# Mutational analysis of a nanobody against ribonuclease VapC

The target was the bacterial ribonuclease VapC.

Target sequence: MVFVDTSAFLARYLRNDQFHGAALTIWRGLERSEARLYTSNFVLDETLTLLGRRANYAFAAERGAAIYASQALRILRPDEADERVALELFAKYADQRVSFTDAVSFALMRRHRLERAFSFDRHFAHAGFAVVDN

Starting nanobody, numbered sequentially along the chain: QVQLQESGGGLVQPGGSLRLSCAASGFTSVIGFMSWVRQAPGEGREWVSSIYISDGSTYYADSVKGRFTIARDNVKNTLYLLMDSLKSDDTAVYYCAKSRRFPITISAIDYWGQGTQVTVSS

Predicted structure:
Amino acid sequence: MVFVDTSAFLARYLRNDQFHGAALTIWRGLERSEARLYTSNFVLDETLTLLGRRANYAFAAERGAAIYASQALRILRPDEADERVALELFAKYADQRVSFTDAVSFALMRRHRLERAFSFDRHFAHAGFAVVDN
Amino acid sequence: QVQLQESGGGLVQPGGSLRLSCAASGFTSVIGFMSWVRQAPGEGREWVSSIYISDGSTYYADSVKGRFTIARDNVKNTLYLLMDSLKSDDTAVYYCAKSRRFPITISAIDYWGQGTQVTVSS
Repeated sequence: MVFVDTSAFLARYLRNDQFHGAALTIWRGLERSEARLYTSNFVLDETLTLLGRRANYAFAAERGAAIYASQALRILRPDEADERVALELFAKYADQRVSFTDAVSFALMRRHRLERAFSFDRHFAHAGFAVVDN
Repeated sequence: QVQLQESGGGLVQPGGSLRLSCAASGFTSVIGFMSWVRQAPGEGREWVSSIYISDGSTYYADSVKGRFTIARDNVKNTLYLLMDSLKSDDTAVYYCAKSRRFPITISAIDYWGQGTQVTVSS
């Protein structure tokens, strides 16, 4: 079970992303192992907005449709209690400049017992989650 | 197979300097932490410093902050620890380490080197 962060999606879909090659390798490995993949609607909001800005909005819309149609990826949605936990985590990690999207991800991962994250961002590993490589 | 091999240890006087190196192989080097951990005689292992591979963010134990610098050469896949203003209580075996989590405890470390001895004595 692996939680997929914004940087993993961006690196996959943007050919000039510095982690593009590493992302393709990791995505392929997760597909071969039939890993159960999770993300959040907050991650997807951030991902699609950034894909639109860095590539173009037609491309972002096409990728969004594919992501929402995927049966291999479960989209978690925080409830009000998750958002309150996320706000506490946001305050806890303020000195590390952890985004609110990351804080929501941490809250969801705790509630769903997800210990592994696919992210190139230091914040998941720093918060104690095991980042996926290879 | 992940392999970590330290070098650069030795004898040095208080106030002196050393540079430790760790040659790393057998992994894609874009994710996770590389770290230095030390073990003084008769003591447990103590985290010294970490660098996050993908963005170069660095972290230091309070006991070494301002005196030690962690660095990494991505081309050579080599981790360094530059140690300045050495004190006698810096005497320890220094281990290179790699982890997928921040190494708050040594149990978070996935791979260890064999260690290199640093001795600071007058």

All structures and effects on binding were computed predictions rather than measurements.

## D55→Y, Y59→D, R100→F and R101→V

After D55→Y and Y59→D in CDR2 and R100→F and R101→V in CDR3, the binder showed a predicted loss in affinity relative to its parent, the starting nanobody. Neither sequence could be placed reliably on the target, so contacts could not explain the loss. The mutations were dropped.

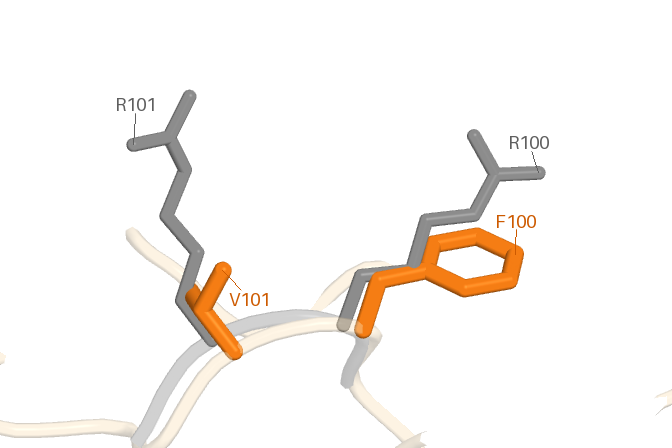
Binder mutations R101→V and R100→F, with the parent laid onto the new pose, old side chains in gray and new ones in orange; target residues, blue in close-ups, were too distant to draw. Dashes in these pictures mark polar contacts in a single prediction; the text counts only contacts that most of the models share.

## S54→M

The predicted effect of S54→M in CDR2 was to weaken binding. A small hydroxyl side chain became a long, flexible, nonpolar one, but the binding mode was uncertain both before and after, leaving the cause unknown. The starting nanobody remained the parent.

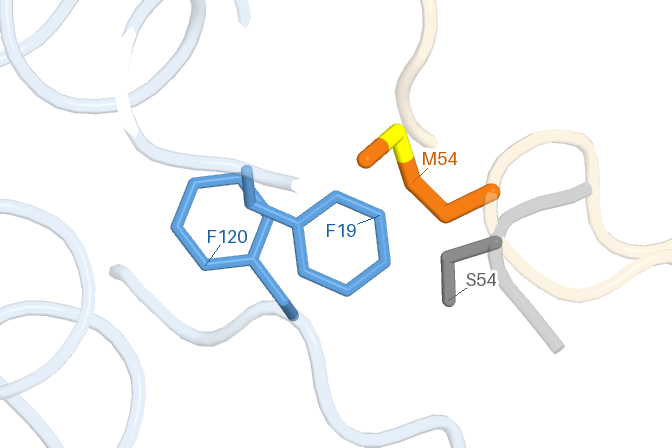
Binder mutation S54→M with target residues F19 and F120.

## Y52→W

The Y52→W variant, also mutated in CDR2, showed improved binding to the target in the prediction. Unlike its parent, it adopted a well-defined pose, in which W52 lay against target D121, R122, A125 and V131. The indole of tryptophan offers a broader nonpolar face than tyrosine, and it may have anchored the binder by spanning the target's helix at R122 and A125 and its loop at V131. This design became the parent.

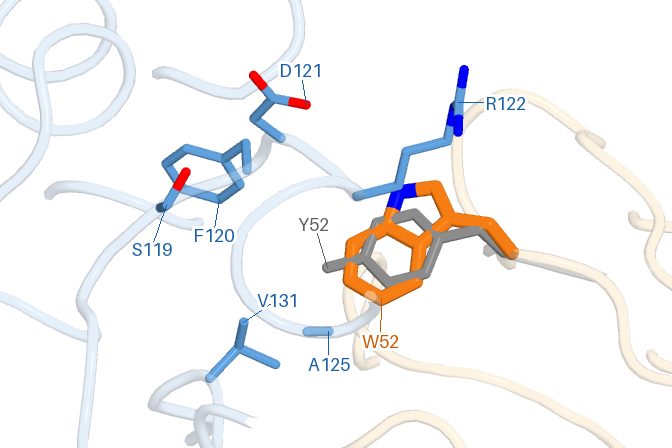
Binder mutation Y52→W with target residues including D121, R122, A125 and V131.

## W52→V, Y59→F, R101→S and F102→I

With W52→V and Y59→F in CDR2 and R101→S and F102→I in CDR3, modelled binding fell far short of the parent's. In the parent, alongside the W52 contacts, binder Y59 hydrogen-bonded to target R122 and rested on H126. Binder R101 formed a salt bridge with target E115 and a hydrogen bond to the G128 backbone. Binder F102 touched target H126 and shared a backbone hydrogen bond with A125.

The variant had no dependable pose. Losing two aromatic side chains, a hydroxyl and a charge probably removed too much of the interface, although no single mutation could be blamed. The parent was kept.

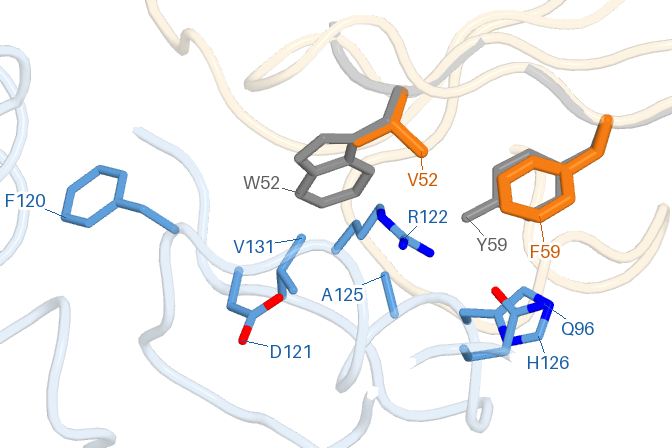
Binder mutations W52→V and Y59→F, laid onto the parent's pose, with target residues including Q96, R122, A125, H126 and V131.

## R100→Y

Against the target, the CDR3 variant R100→Y was predicted to perform better than the parent. Binder R100 had lain against target A130 and D133 and made a backbone-to-backbone hydrogen bond with V131. Y100 preserved that bond, packed against target V131 and D133, and added a hydrogen bond to D133.

Elsewhere, binder V30 lost contact with target F120, and binder K98 lost a salt bridge to target D133. A rigid ring with a polar tip apparently suited this target loop well enough to outweigh those losses. Y100 was carried forward with W52.

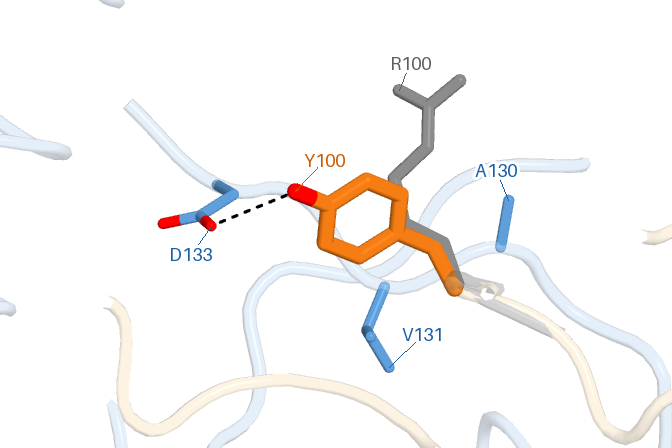
Binder mutation R100→Y with target residues A130, V131 and D133.

## W52→M

The sequence containing W52→M was predicted to bind the target much more loosely. The tryptophan had covered target D121, R122, A125 and V131, whereas the methionine design could not be positioned with confidence. Methionine is nonpolar but narrow and flexible, which suggested that this site needed a broad, flat surface as well as hydrophobicity. W52 was retained.

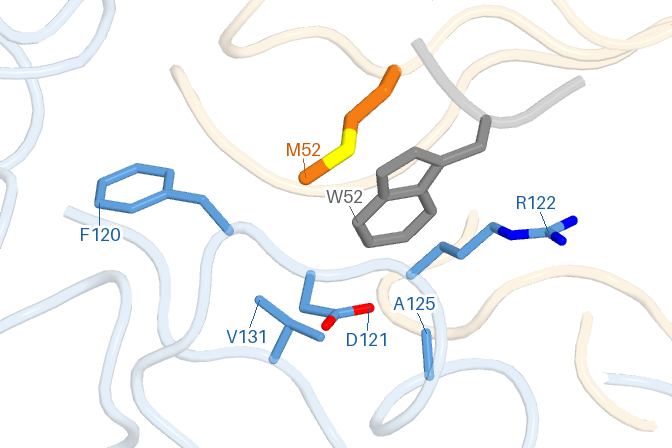
Binder mutation W52→M with target residues F120, D121, R122, A125 and V131.

## Y100→S

After Y100→S, the binder showed a large loss in computed affinity relative to the parent. Serine kept the backbone hydrogen bond with target V131 and touched A130 and V131, but it neither packed against nor hydrogen-bonded to D133, probably because it was too short.

Binder V30 and S54 gained contacts with target F120, and binder Y59 gained a hydrogen bond to target H126, but these did not compensate. The parent was unchanged.

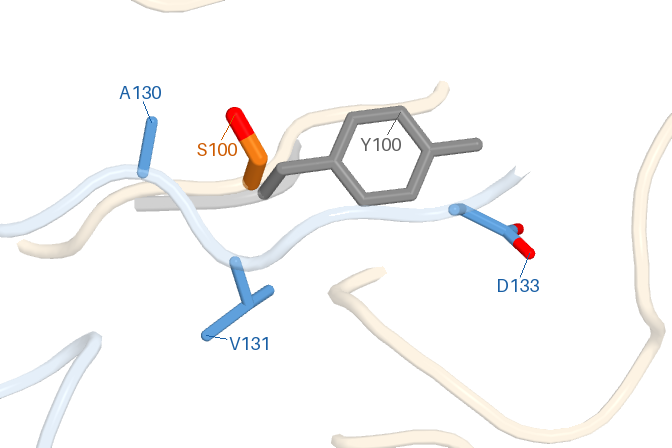
Binder mutation Y100→S with target residues A130, V131 and D133.

## W52→Y

Restoring the original CDR2 residue with W52→Y weakened predicted binding. With Y100 present, the tyrosine design had a defined pose, in which Y52 met target D121, R122 and A125 but did not reach V131. Binder S57 also lost contact with target R122, while binder F33 gained contact with target H126 and binder S54 hydrogen-bonded to the target F120 backbone.

The loss was milder than with methionine, consistent with an aromatic ring supplying part of the fit and the larger indole completing it. W52 stayed.

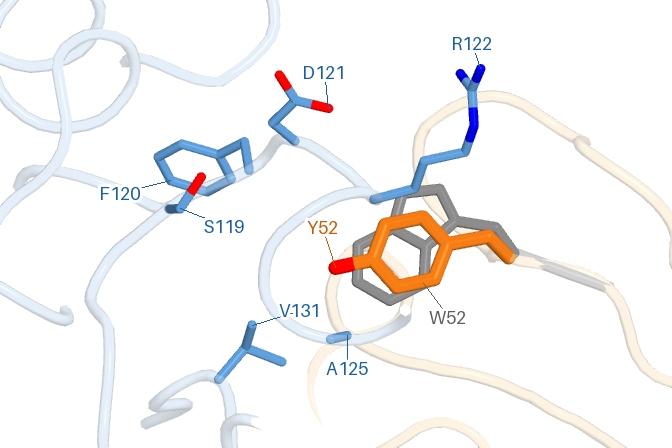
Binder mutation W52→Y with target residues including D121, R122, A125 and V131.

## W52→H, Y59→H, Y100→M and F102→N

The variant combining W52→H, Y59→H, Y100→M and F102→N showed sharply reduced binding in the model. These aromatic residues of CDR2 and CDR3 had engaged the target's helix at R122, A125 and H126 and its loop at V131 and D133. With smaller or more flexible replacements, no reliable pose emerged. Lost aromatic packing was a plausible cause, but the individual effects were not separable. The design was discarded.

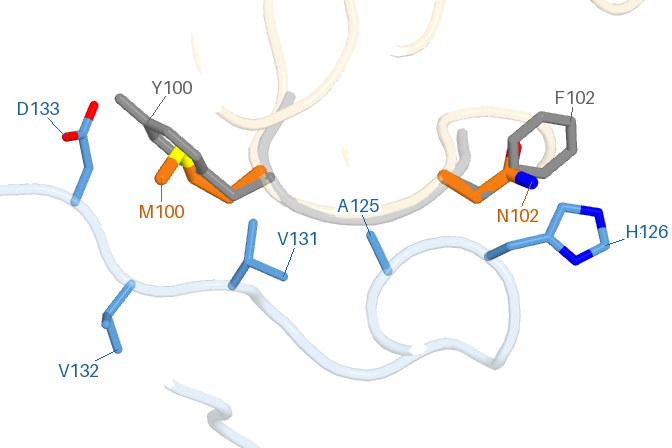
Binder mutations Y100→M and F102→N, laid onto the parent's pose, with target residues A125, H126, V131, V132 and D133.

## V30→I, S54→I, S57→V and I106→S

With V30→I in CDR1, S54→I and S57→V in CDR2 and I106→S in CDR3, predicted binding surpassed that of the parent. Binder I30 kept the contact with target F19, and binder V57 kept that with target R122. Binder S54 had touched only target F19, whereas I54 reached both F19 and F120. Binder position 106 made no persistent contact in either form, and binder R101 lost its salt bridge to target E115.

Better nonpolar coverage of the two target phenylalanines may have produced the gain, although no mutation was tested alone. Methionine at binder position 54 had been unfavorable in the starting nanobody, so side-chain shape or background probably mattered too. All four mutations passed into the new parent.

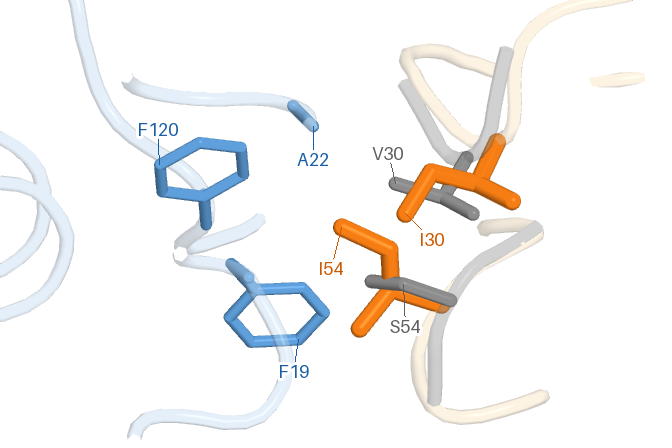
Binder mutations S54→I and V30→I with target residues F19, A22 and F120.

## G56→S

Against the target, the CDR2 variant G56→S was predicted to perform about on par with the parent. Neither glycine nor serine made a lasting target contact, which may explain the tolerance. The salt bridge between binder R101 and target E115 returned without evident benefit. The mutation was not adopted.

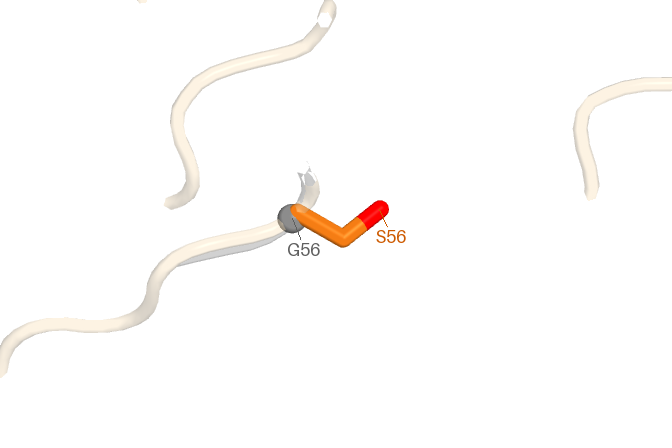
Binder mutation G56→S, with no target residue near enough to draw.

## I30→H, I31→Y, Y59→F and Y100→E

The sequence containing I30→H, I31→Y, Y59→F and Y100→E, spread over all three CDRs, was predicted to bind far more loosely. In the parent, binder I30 touched target F19, binder I31 sat against target F120, V131 and D133, and binder Y59 met target H126. Binder Y100 hydrogen-bonded to target V131 and D133.

The variant lacked a settled binding mode. Its E100 might have repelled target D133, and its bulkier Y31 might have crowded the interface, but neither explanation was isolated. The parent was retained.

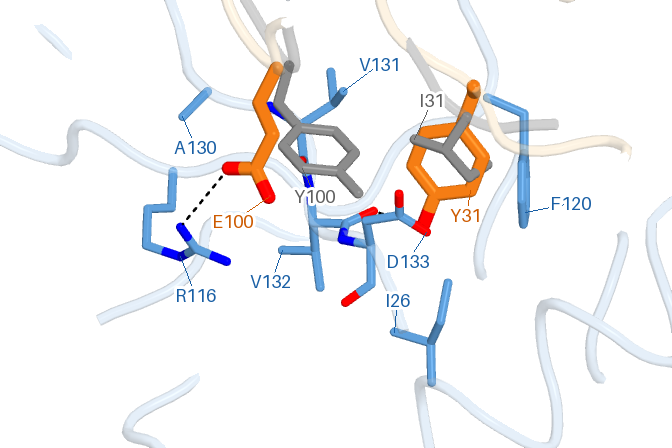
Binder mutations I31→Y and Y100→E with target residues including I26, F120, V131 and D133.

## Y100→S in the I30, I54, V57 and S106 background

After Y100→S was made in this newer parent, the binder again showed a large predicted loss in affinity. The backbone hydrogen bond with target V131 survived, but the packing and hydrogen bond with target D133 disappeared. Binder I31 also lost contact with D133, and binder R101 lost its hydrogen bond to the target G128 backbone. Similar results in two backgrounds indicated that the tyrosine side chain mattered beyond the backbone pairing. Y100 was kept.

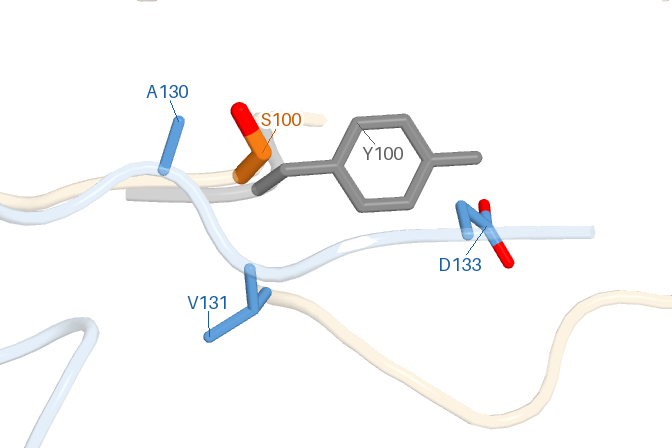
Binder mutation Y100→S beside target residues A130, V131 and D133.

## W52→V, I54→L, Y59→Q and R101→F

The computed effect of W52→V, I54→L and Y59→Q in CDR2, together with R101→F in CDR3, was to weaken binding greatly. In the parent, these binder positions had respectively engaged the target patch around A125, the F19 and F120 pair, H126, and the loop at G128 and A130. The variant could not be placed reliably. Given the single mutations at position 52, removing the indole probably contributed, while the roles of the other changes remained unresolved. None was carried forward.

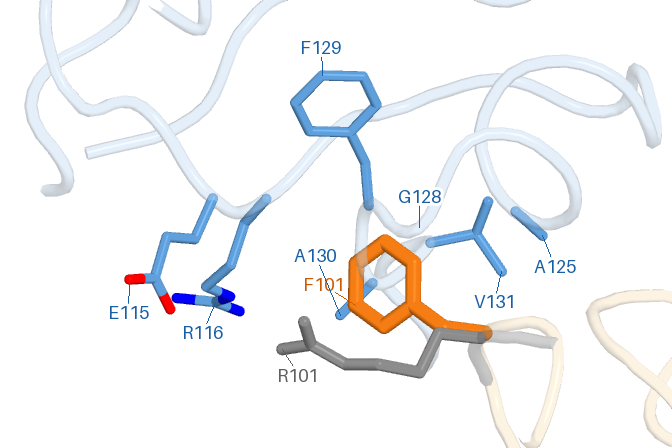
Binder mutation R101→F, laid onto the parent's pose, with target residues including E115, G128, F129 and A130.

## M34→L, I104→E, T105→V and S107→D

The variant with M34→L in CDR1 and I104→E, T105→V and S107→D in CDR3 showed improved predicted binding. None of these positions consistently touched the target before or after mutation, so direct contacts did not explain the gain.

Elsewhere, binder F33 gained contact with target H126, and binder R101 recovered its salt bridge to target E115 and reached F129. The mutations may have shifted the binder's loops, although the same salt bridge had returned with G56→S without a gain. All four were accepted.

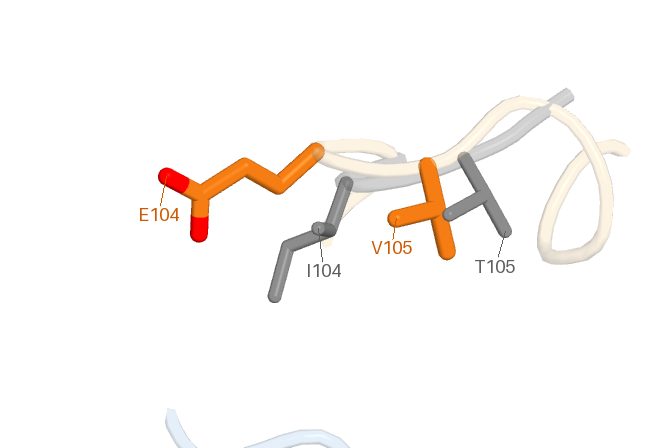
Binder mutations T105→V and I104→E, with no target residue near enough to draw.

## The combined mutations

The best design carried V30→I, M34→L, Y52→W, S54→I, S57→V, R100→Y, I104→E, T105→V, I106→S and S107→D. Its predicted binding was far better than that of the starting nanobody, and its interface was modelled with confidence.

Final sequence: QVQLQESGGGLVQPGGSLRLSCAASGFTSIIGFLSWVRQAPGEGREWVSSIWIIDGVTYYADSVKGRFTIARDNVKNTLYLLMDSLKSDDTAVYYCAKSYRFPEVSDAIDYWGQGTQVTVSS

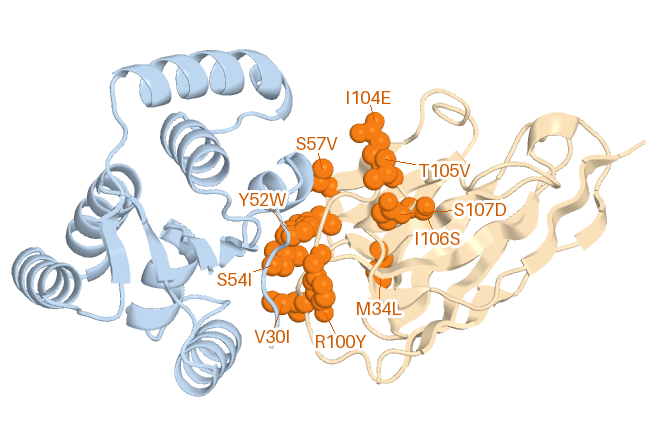
The whole final complex, with the target in pale blue, the binder in pale orange and side chains that differ from the start as orange spheres.

## What the predictions favored against VapC

The predictions most clearly favored two aromatic binder residues: tryptophan at 52, spanning target D121, R122, A125 and V131, and tyrosine at 100, pairing with the target V131 backbone while reaching D133. Branched nonpolar side chains at binder positions 30, 31 and 54 together covered target F19, I26 and F120, although support for them came only from combined mutations.

Other preferences were inferred mainly from the final contacts. Target R122 was met by an acidic residue, a nonpolar residue and a hydrogen-bonding ring, namely binder D55, V57 and Y59. The rings of binder F33, Y59 and F102 gathered around target H126. The long, basic binder R101 paired with target E115 and lay along G128 to A130.

The predictions disfavored smaller or more flexible side chains at binder position 52, serine at 100, and replacing several of the aromatic contact residues at once. Polar or acidic substitutions were accommodated at binder positions 56, 104, 106 and 107, which made no sustained contact with the target.